User: The target is a VOC family protein from Streptomyces.

Target sequence: MSVELTHLTLYSDDPVSLARFWAAVFTKSVTQDQGPAPRPRVVFEEGRRPEVLYFEGPRAGHLSGSGAMLGIQSETGTLAQEVARLIGLGALIVVEEKGVEGLPKVTMSDPGGNQFSVVPGKEEQIDWERAREAESKELTSGTATAVIIVPDEEPGSLHDRDLSGFVM

Starting minibinder: SRSFFSSLSPSEREIKFIIFKNISKVLFGGDDDEEILRILEEMSEETYKAVLRAYRRRNRRRRR

Modelled complex:
């Protein structure tokens, strides 16, 4: 026995405007279902999970802060690039923090006041993990204390400049 | 002697640059890259967090 994630519903005082925001985030169009109470929606390709995002007005009995929060990741871009793009679409920055396994995460708010997370892009995550592995091995090996001395008119190792943080 | 910003990894510096540039544009009207970098290089972590709090407080008051 198995279940599938078929849809998510987001709530807003202005569901059409919120739908337009999320359509732009995913590079999709807003469509509308053909029922007696049609809702704006963003439909993904067949086989994707979720298959659709629905957008509705506020409902009596809907608990604010349901505890669920969307997470998104750029397939080819960086976290910084995606955050910049989302700001341009009208999202607001809420907090910057460390997420899963110490990777960076930015929490943002959509125009409807729903919070969501942006995490490092797929390729970017590989680079972050490599950098953290290199840092860990450097600390355990004891060879990581090289000071990078900026060259000037006096070549040699007698300079008193401290350029810590550029450990190889 | 090392600043908060310069002690960050390159990727963390990039993220904070984008965040602070956006906040600076909203709060102070300025978003020149070289000026933003200069300010960040001198900023304490405490001041950075205080600016973020001021930004979030302003956005709550403007929310409709």
């Amino acid at each position: 026995m198995s279940v599938e994630l078929t849809h998510l519903t987001l709530y807003s005082d202005d569901p059409v405007s919120l739908a337009r925001f999320w359509a732009a985030v995913f590079t999709k169009s807003v469509t509308q279902d053909q029922g007696p109470a049609p809702r704006p929606r963003v439909v993904f390709e067949e086989g994707r999970r979720p298959e659709v995002l629905y957008f509705e007005g506020p409902r009596a009995g809907h608990l604010s802060g349901s505890g669920a929060m969307l997470g998104i990741q750029s397939e080819t871009g960086t976290l910084a690039q995606e955050v910049a793009r989302l700001i341009g679409l009208g999202a607001l920055i809420v907090v910057e923090e460390k997420g899963v396994e110490g990777l960076p995460k930015v929490t943002m708010s959509d125009p409807g006041g729903n919070q969501f997370s942006v995490v490092p892009g797929k390729e970017e995550q590989i680079d972050w993990e490599r950098a953290r592995e290199a840092e860990s091995k450097e600390l355990t090996s004891g060879t990581a204390t090289a000071v990078i001395i900026v060259p000037d008119e006096e070549p040699g190792s007698l300079h008193d400049r401290d350029l810590s943080g550029f450990v190889m | 002697s090392r600043s908060f910003f310069s002690s960050l990894s390159p990727s963390e510096r990039e993220i904070k640059f984008i965040i602070f540039k956006n906040i600076s544009k909203v709060l102070f009207g300025g978003d020149d890259d070289e000026e933003i970098l200069r300010i960040l290089e001198e900023m304490s972590e405490e001041t950075y967090k205080a600016v973020l709090r001021a930004y979030r407080r302003r956005n709550r008051r403007r929310r409709r």

Model: All structures and binding effects discussed here are predicted by computation, not measured in a laboratory.

User: The first round makes Arg2Phe, Ile15Ala and Lys16Trp in the binder. Arg2 has no steady contact, Ile15 rests on target Leu79, Ala80 and Val106, and Lys16 forms a salt bridge with target Glu96. What happens?

Model: A large predicted loss, with no reliable placement on the target. Shrinking a hydrophobic contact and removing a charge pair could both contribute. The starting design remains the reference.

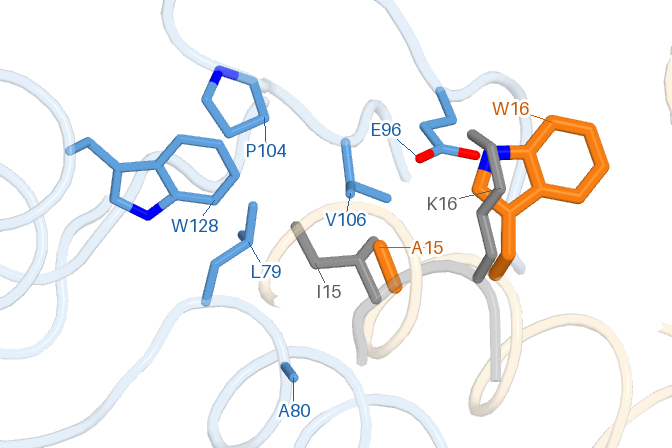
Ile15Ala and Lys16Trp near target Leu79, Ala80 and Glu96, with old side chains gray, new ones orange and target residues blue. In every panel, a dashed line is a polar contact in that particular model; a bond that most other predictions lack is treated as absent in the text.

User: What about Ile15Gln, Ile19Val and Tyr48Phe? Besides Ile15's contacts, Ile19 touches target Ile93 and Glu96, and Tyr48 hydrogen-bonds to Glu96.

Model: The model finds this much less likely to bind and cannot settle on a pose. Polar glutamine may suit the hydrophobic patch poorly, though the other replacements also remove contacting atoms.

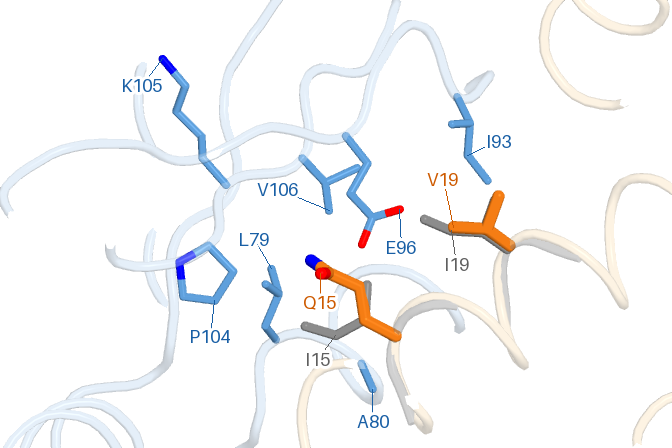
Ile15Gln and Ile19Val near target Leu79, Ala80, Ile93 and Glu96.

User: And Arg2His alone, at that loop position without steady contacts?

Model: Predicted binding is about unchanged, so the reference stays. The pose shifts, but histidine finds no lasting partner either.

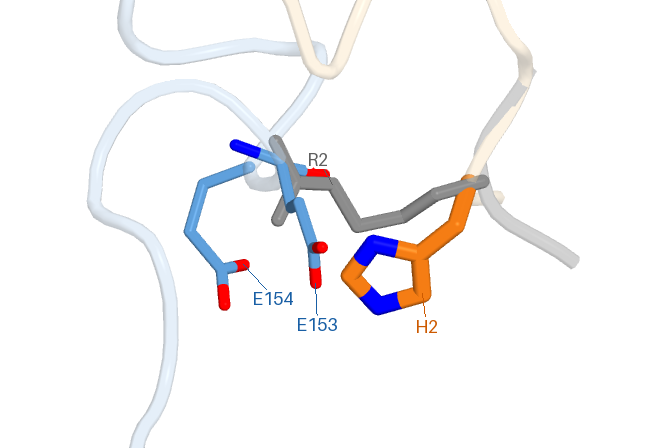
Arg2His with target Glu153 and Glu154.

User: Next come Ile19Ala and Asn22Gln. Ile19 lies against target Ile93 and Glu96, and Asn22 against Ile87.

Model: This is a predicted loss. Ala19 keeps both neighbors, while Gln22 adds target Leu92 and hydrogen bonds to the Ala91 and Ile93 backbone. However, binder Lys16 stops packing against Glu96. Thinner packing there may outweigh the new bonds.

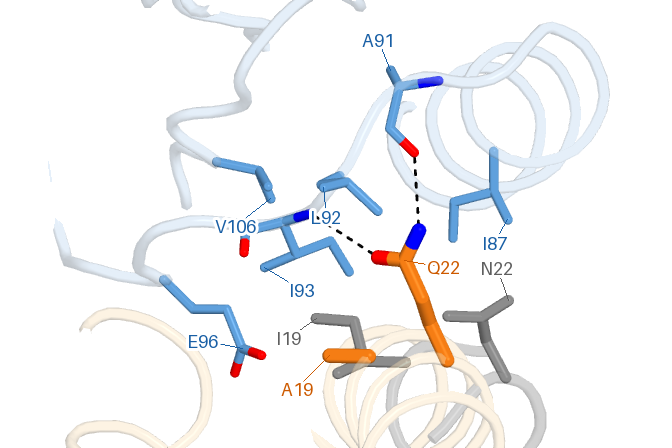
Ile19Ala and Asn22Gln near target Ile87, Ala91, Leu92, Ile93 and Glu96.

User: How does Ile15Leu fare, in the patch of target Leu79, Ala80 and Val106?

Model: It is more likely to bind, by the model, and becomes the reference. Leucine keeps Leu79 and Ala80 and trades Val106 for Pro104. As the pose shifts, binder Arg56 moves from target Val94 to Val95, and binder Glu12 loses its salt bridge to target Lys98. Leucine is equally large and hydrophobic, so its different branching probably fits better.

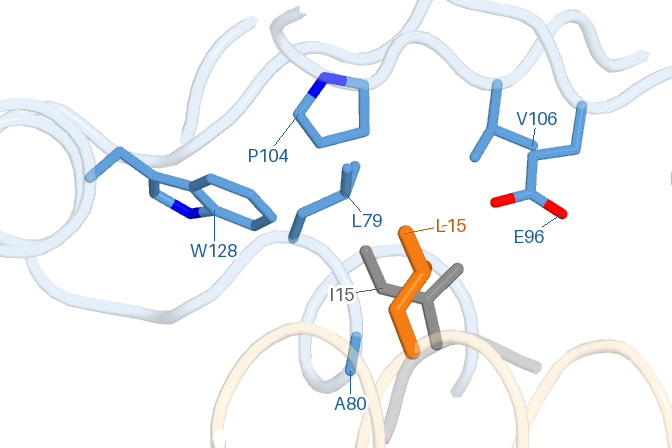
Ile15Leu among target Leu79, Ala80, Pro104 and Val106.

User: Then Leu15Met with Asn22Met? Leu15 touches target Leu79, Ala80 and Pro104, and Asn22 now touches Ile87 and Ile93.

Model: The predicted loss is large, and no dependable pose emerges. Flexible methionine may fill the patch less snugly, but either replacement could be responsible.

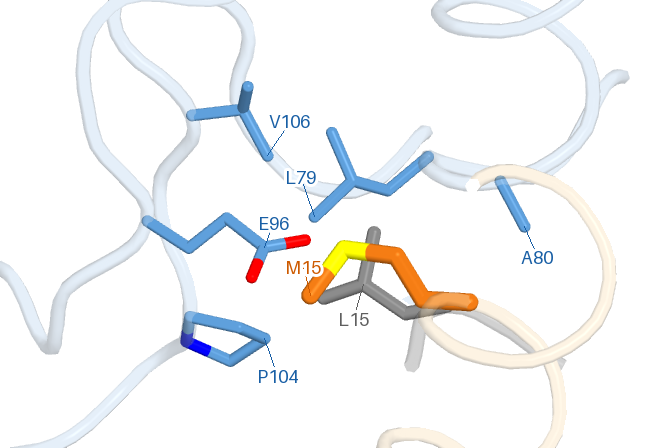
Leu15Met near target Leu79, Ala80 and Pro104.

User: Consider Ser11Lys and Tyr55Gly. Ser11 touches target Trp128, while Tyr55 lies on Ile93 and hydrogen-bonds to its backbone.

Model: The prediction is roughly level, and neither is kept. Lys11 forms a salt bridge with target Glu124, Gly55 loses contact, and binder Glu12 regains target Lys98. The new charge pairs may offset the missing ring.

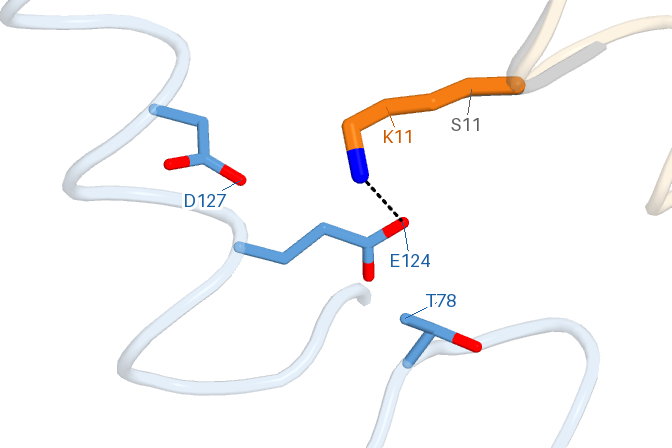
Ser11Lys near target Thr78, Glu124 and Asp127.

User: What of Lys16Val, Arg56Lys and Arg63Lys? Lys16 pairs with target Glu96, Arg56 rests on Val95, and Arg63 brushes Val94, Ser109, Gly113 and Gln115.

Model: Binding becomes far less likely in the model. Val16 has no steady partner, and the new lysines only graze target Val94 and Gly113. Losing the salt bridge is a plausible cause, though it is not isolated.

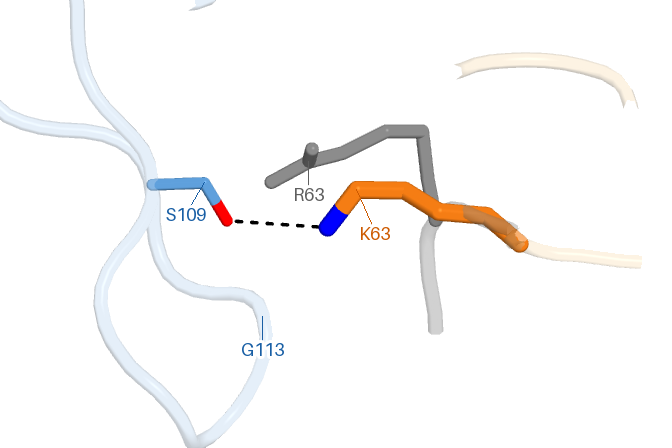
Arg63Lys near target Ser109 and Gly113.

User: Tyr48Lys replaces a residue that hydrogen-bonds to target Glu96. What follows?

Model: A predicted loss. Despite its positive charge, Lys48 does not pair with Glu96 and only skims target Met168. Binder Arg56 also leaves target Val95, though Glu12 and Leu15 gain contacts. Tyrosine's bond or bulk may help seat this pose.

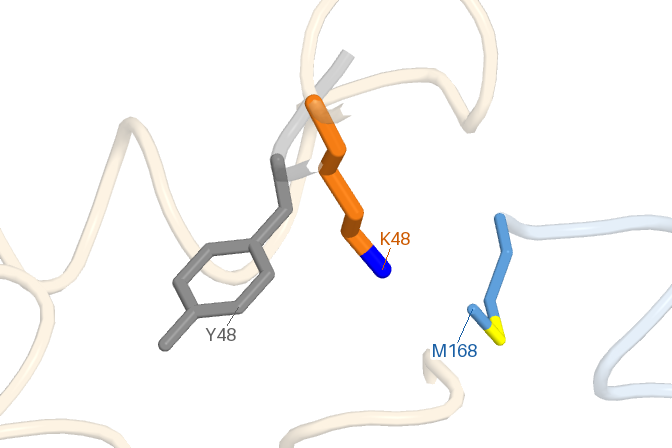
Tyr48Lys beside target Met168.

User: How about Glu12Arg, Leu15Tyr and Arg56Pro? Glu12 touches target Trp128, Leu15 occupies the Leu79 patch, and Arg56 contacts Val95.

Model: Together they give a large predicted loss and no trustworthy pose. Arginine could repel target Lys98, tyrosine could crowd the patch, and proline could disrupt the binder's third helix.

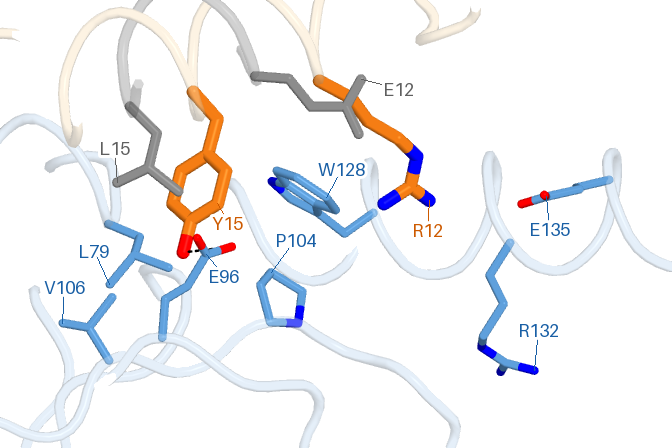
Glu12Arg and Leu15Tyr near target Leu79, Pro104, Val106 and Trp128.

User: And Glu12Trp, Lys16Ala and Arg56Lys, whose old side chains meet target Trp128, Glu96 and Val95, respectively?

Model: By the model, this variant is far less likely to bind, and its placement is uncertain. It removes both charges that can pair with target Glu96 and Lys98, which may explain the result.

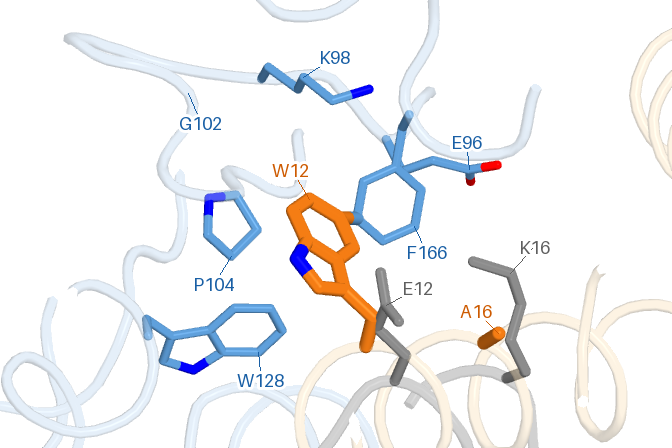
Glu12Trp and Lys16Ala near target Glu96, Lys98 and Trp128.

User: Another round combines Glu14Asp, Lys16Ala and Tyr48Leu. Glu14 rests on target Ala80, and the other two bond to Glu96.

Model: The outcome is a large predicted loss, without a convincing pose. Neither alanine nor leucine can hydrogen-bond through its side chain, so Glu96 presumably loses both polar partners.

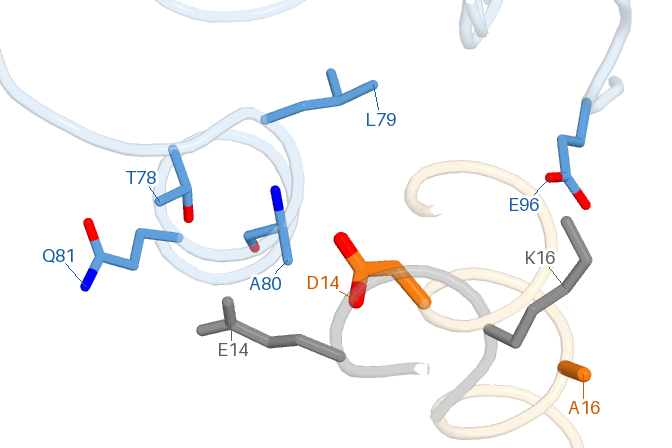
Glu14Asp and Lys16Ala near target Thr78, Ala80 and Glu96.

User: What do Glu14His and Asn22Asp do? Glu14 touches target Ala80, and Asn22 touches Ile87 and Ile93.

Model: They bring a predicted gain and join Leu15 in the reference. His14 stays on Ala80, and Asp22 keeps only Ile87. In the shifted pose, binder Glu12 pairs with target Lys98 and Leu15 reaches Val106, while Tyr55 loses its backbone bond. The benefit may come from this repositioning, and neither replacement can be credited alone.

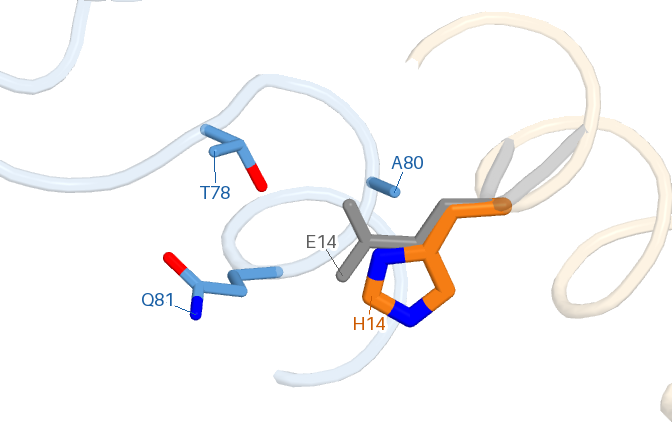
Glu14His near target Thr78, Ala80 and Gln81.

User: Now Leu52Glu, where leucine makes only glancing contact with target Glu96?

Model: The model predicts a large loss and offers no firm pose, so the reference stands. Bringing two negative charges together may be costly in this setting.

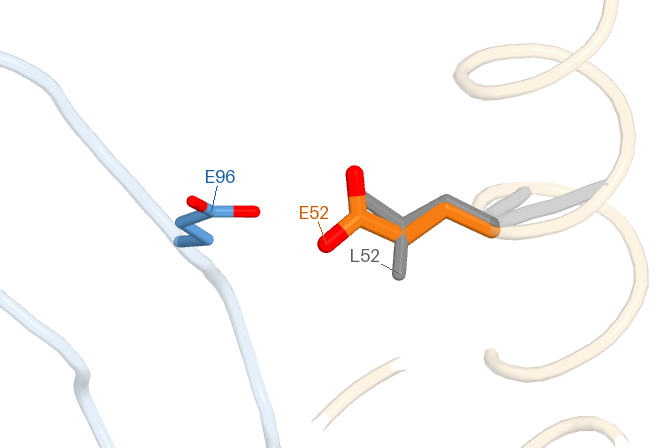
Leu52Glu beside target Glu96.

User: Suppose Leu52Glu comes with His14Glu and Ile18Val. Leu52 grazes target Glu96, His14 touches Ala80, and Ile18 covers Ala80, Val83 and Ala84.

Model: This combination is more likely to bind, by the model, and becomes the reference. The restored Glu14 hydrogen-bonds to target Thr78, and Val18 keeps all three neighbors. Glu52 sits near the like-charged Glu96, and binder Tyr48 loses its bond there. The replacements at 14 and 18 may allow a pose that tolerates Glu52, but the contacts do not fully explain the reversal.

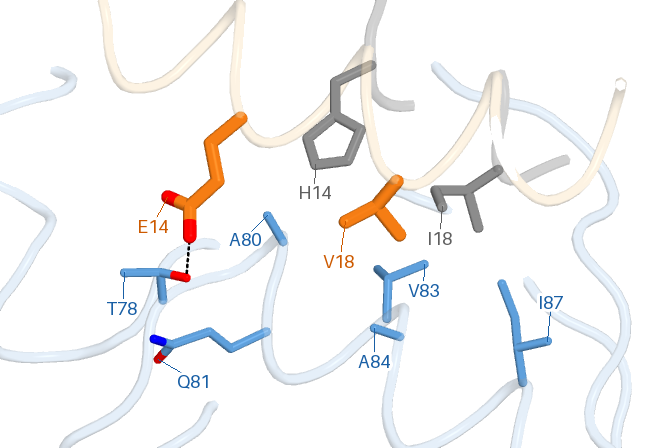
His14Glu and Ile18Val near target Thr78, Ala80, Val83 and Ala84.

User: What about Phe5Tyr, Ser11Gln and Arg56Tyr? Phe5 has no steady contact, Ser11 touches target Trp128, and Arg56 rests on Val95.

Model: A predicted gain, and all three enter the reference. Tyr5 stays off the interface, while Gln11 reaches target Asp127 as well as Trp128. Tyr56 lies across target Ile93, Val94 and Val95 and hydrogen-bonds to the Glu96 backbone. Binder Asn59 gains target Leu92, and Arg63 bonds to Gly90 and Ser109. Broader coverage of this strand probably helps, though the contributions are not separated.

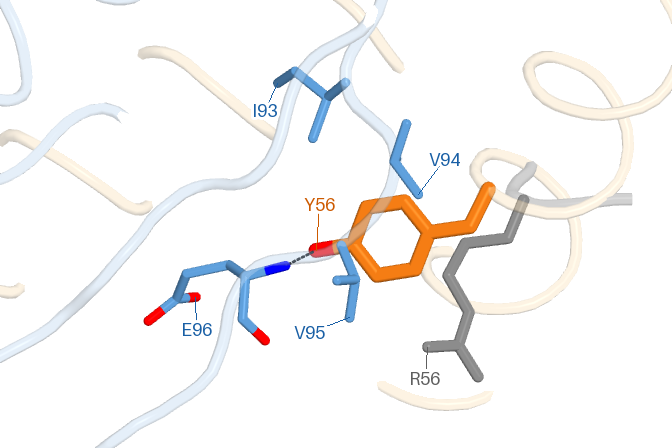
Arg56Tyr along target Ile93, Val94, Val95 and Glu96.

User: Which design is best overall, and what does this target want?

Model: That reference is best, and the model finds it far more likely to bind than the start, with a confidently predicted interface. It carries Phe5Tyr, Ser11Gln, Ile15Leu, Ile18Val, Asn22Asp, Leu52Glu and Arg56Tyr.

Final sequence: SRSFYSSLSPQERELKFVIFKDISKVLFGGDDDEEILRILEEMSEETYKAVERAYYRRNRRRRR

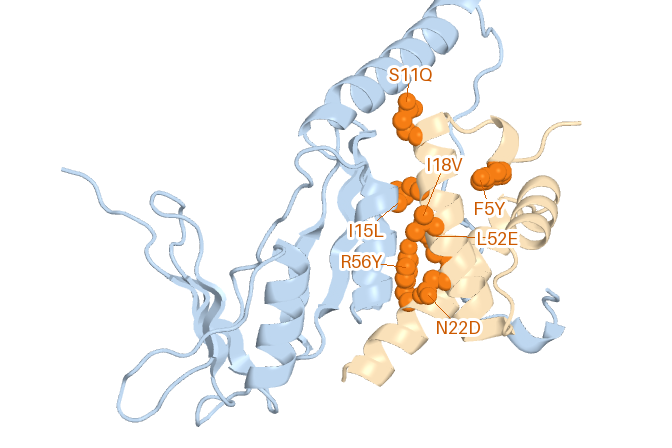
The final complex, with the target pale blue, the binder pale orange and side chains that differ from the start as orange spheres.

The predictions favor an aliphatic core on the binder's first helix: Leu15 against target Leu79, Ala80 and Val106, Val18 against Val83 and Ala84, and Ile19 against Ile93. Only leucine at 15 is shown to help on its own. Around this core, they favor binder Lys16 and Glu12 pairing with target Glu96 and Lys98, Glu14 bonding to Thr78, Gln11 on Trp128 and Asp22 beside Ile87. On the third helix, the favored design lays Tyr55 and Tyr56 along the target's Ile93 strand, with Asn59 and Arg63 supplying hydrogen bonds.

The predictions argue against replacing Lys16 or putting small, polar, flexible or aromatic residues at 15, although that evidence comes from combined replacements. Lysine at 48 is disfavored on its own, and glutamate at 52 is a risk, tolerated here only alongside other changes.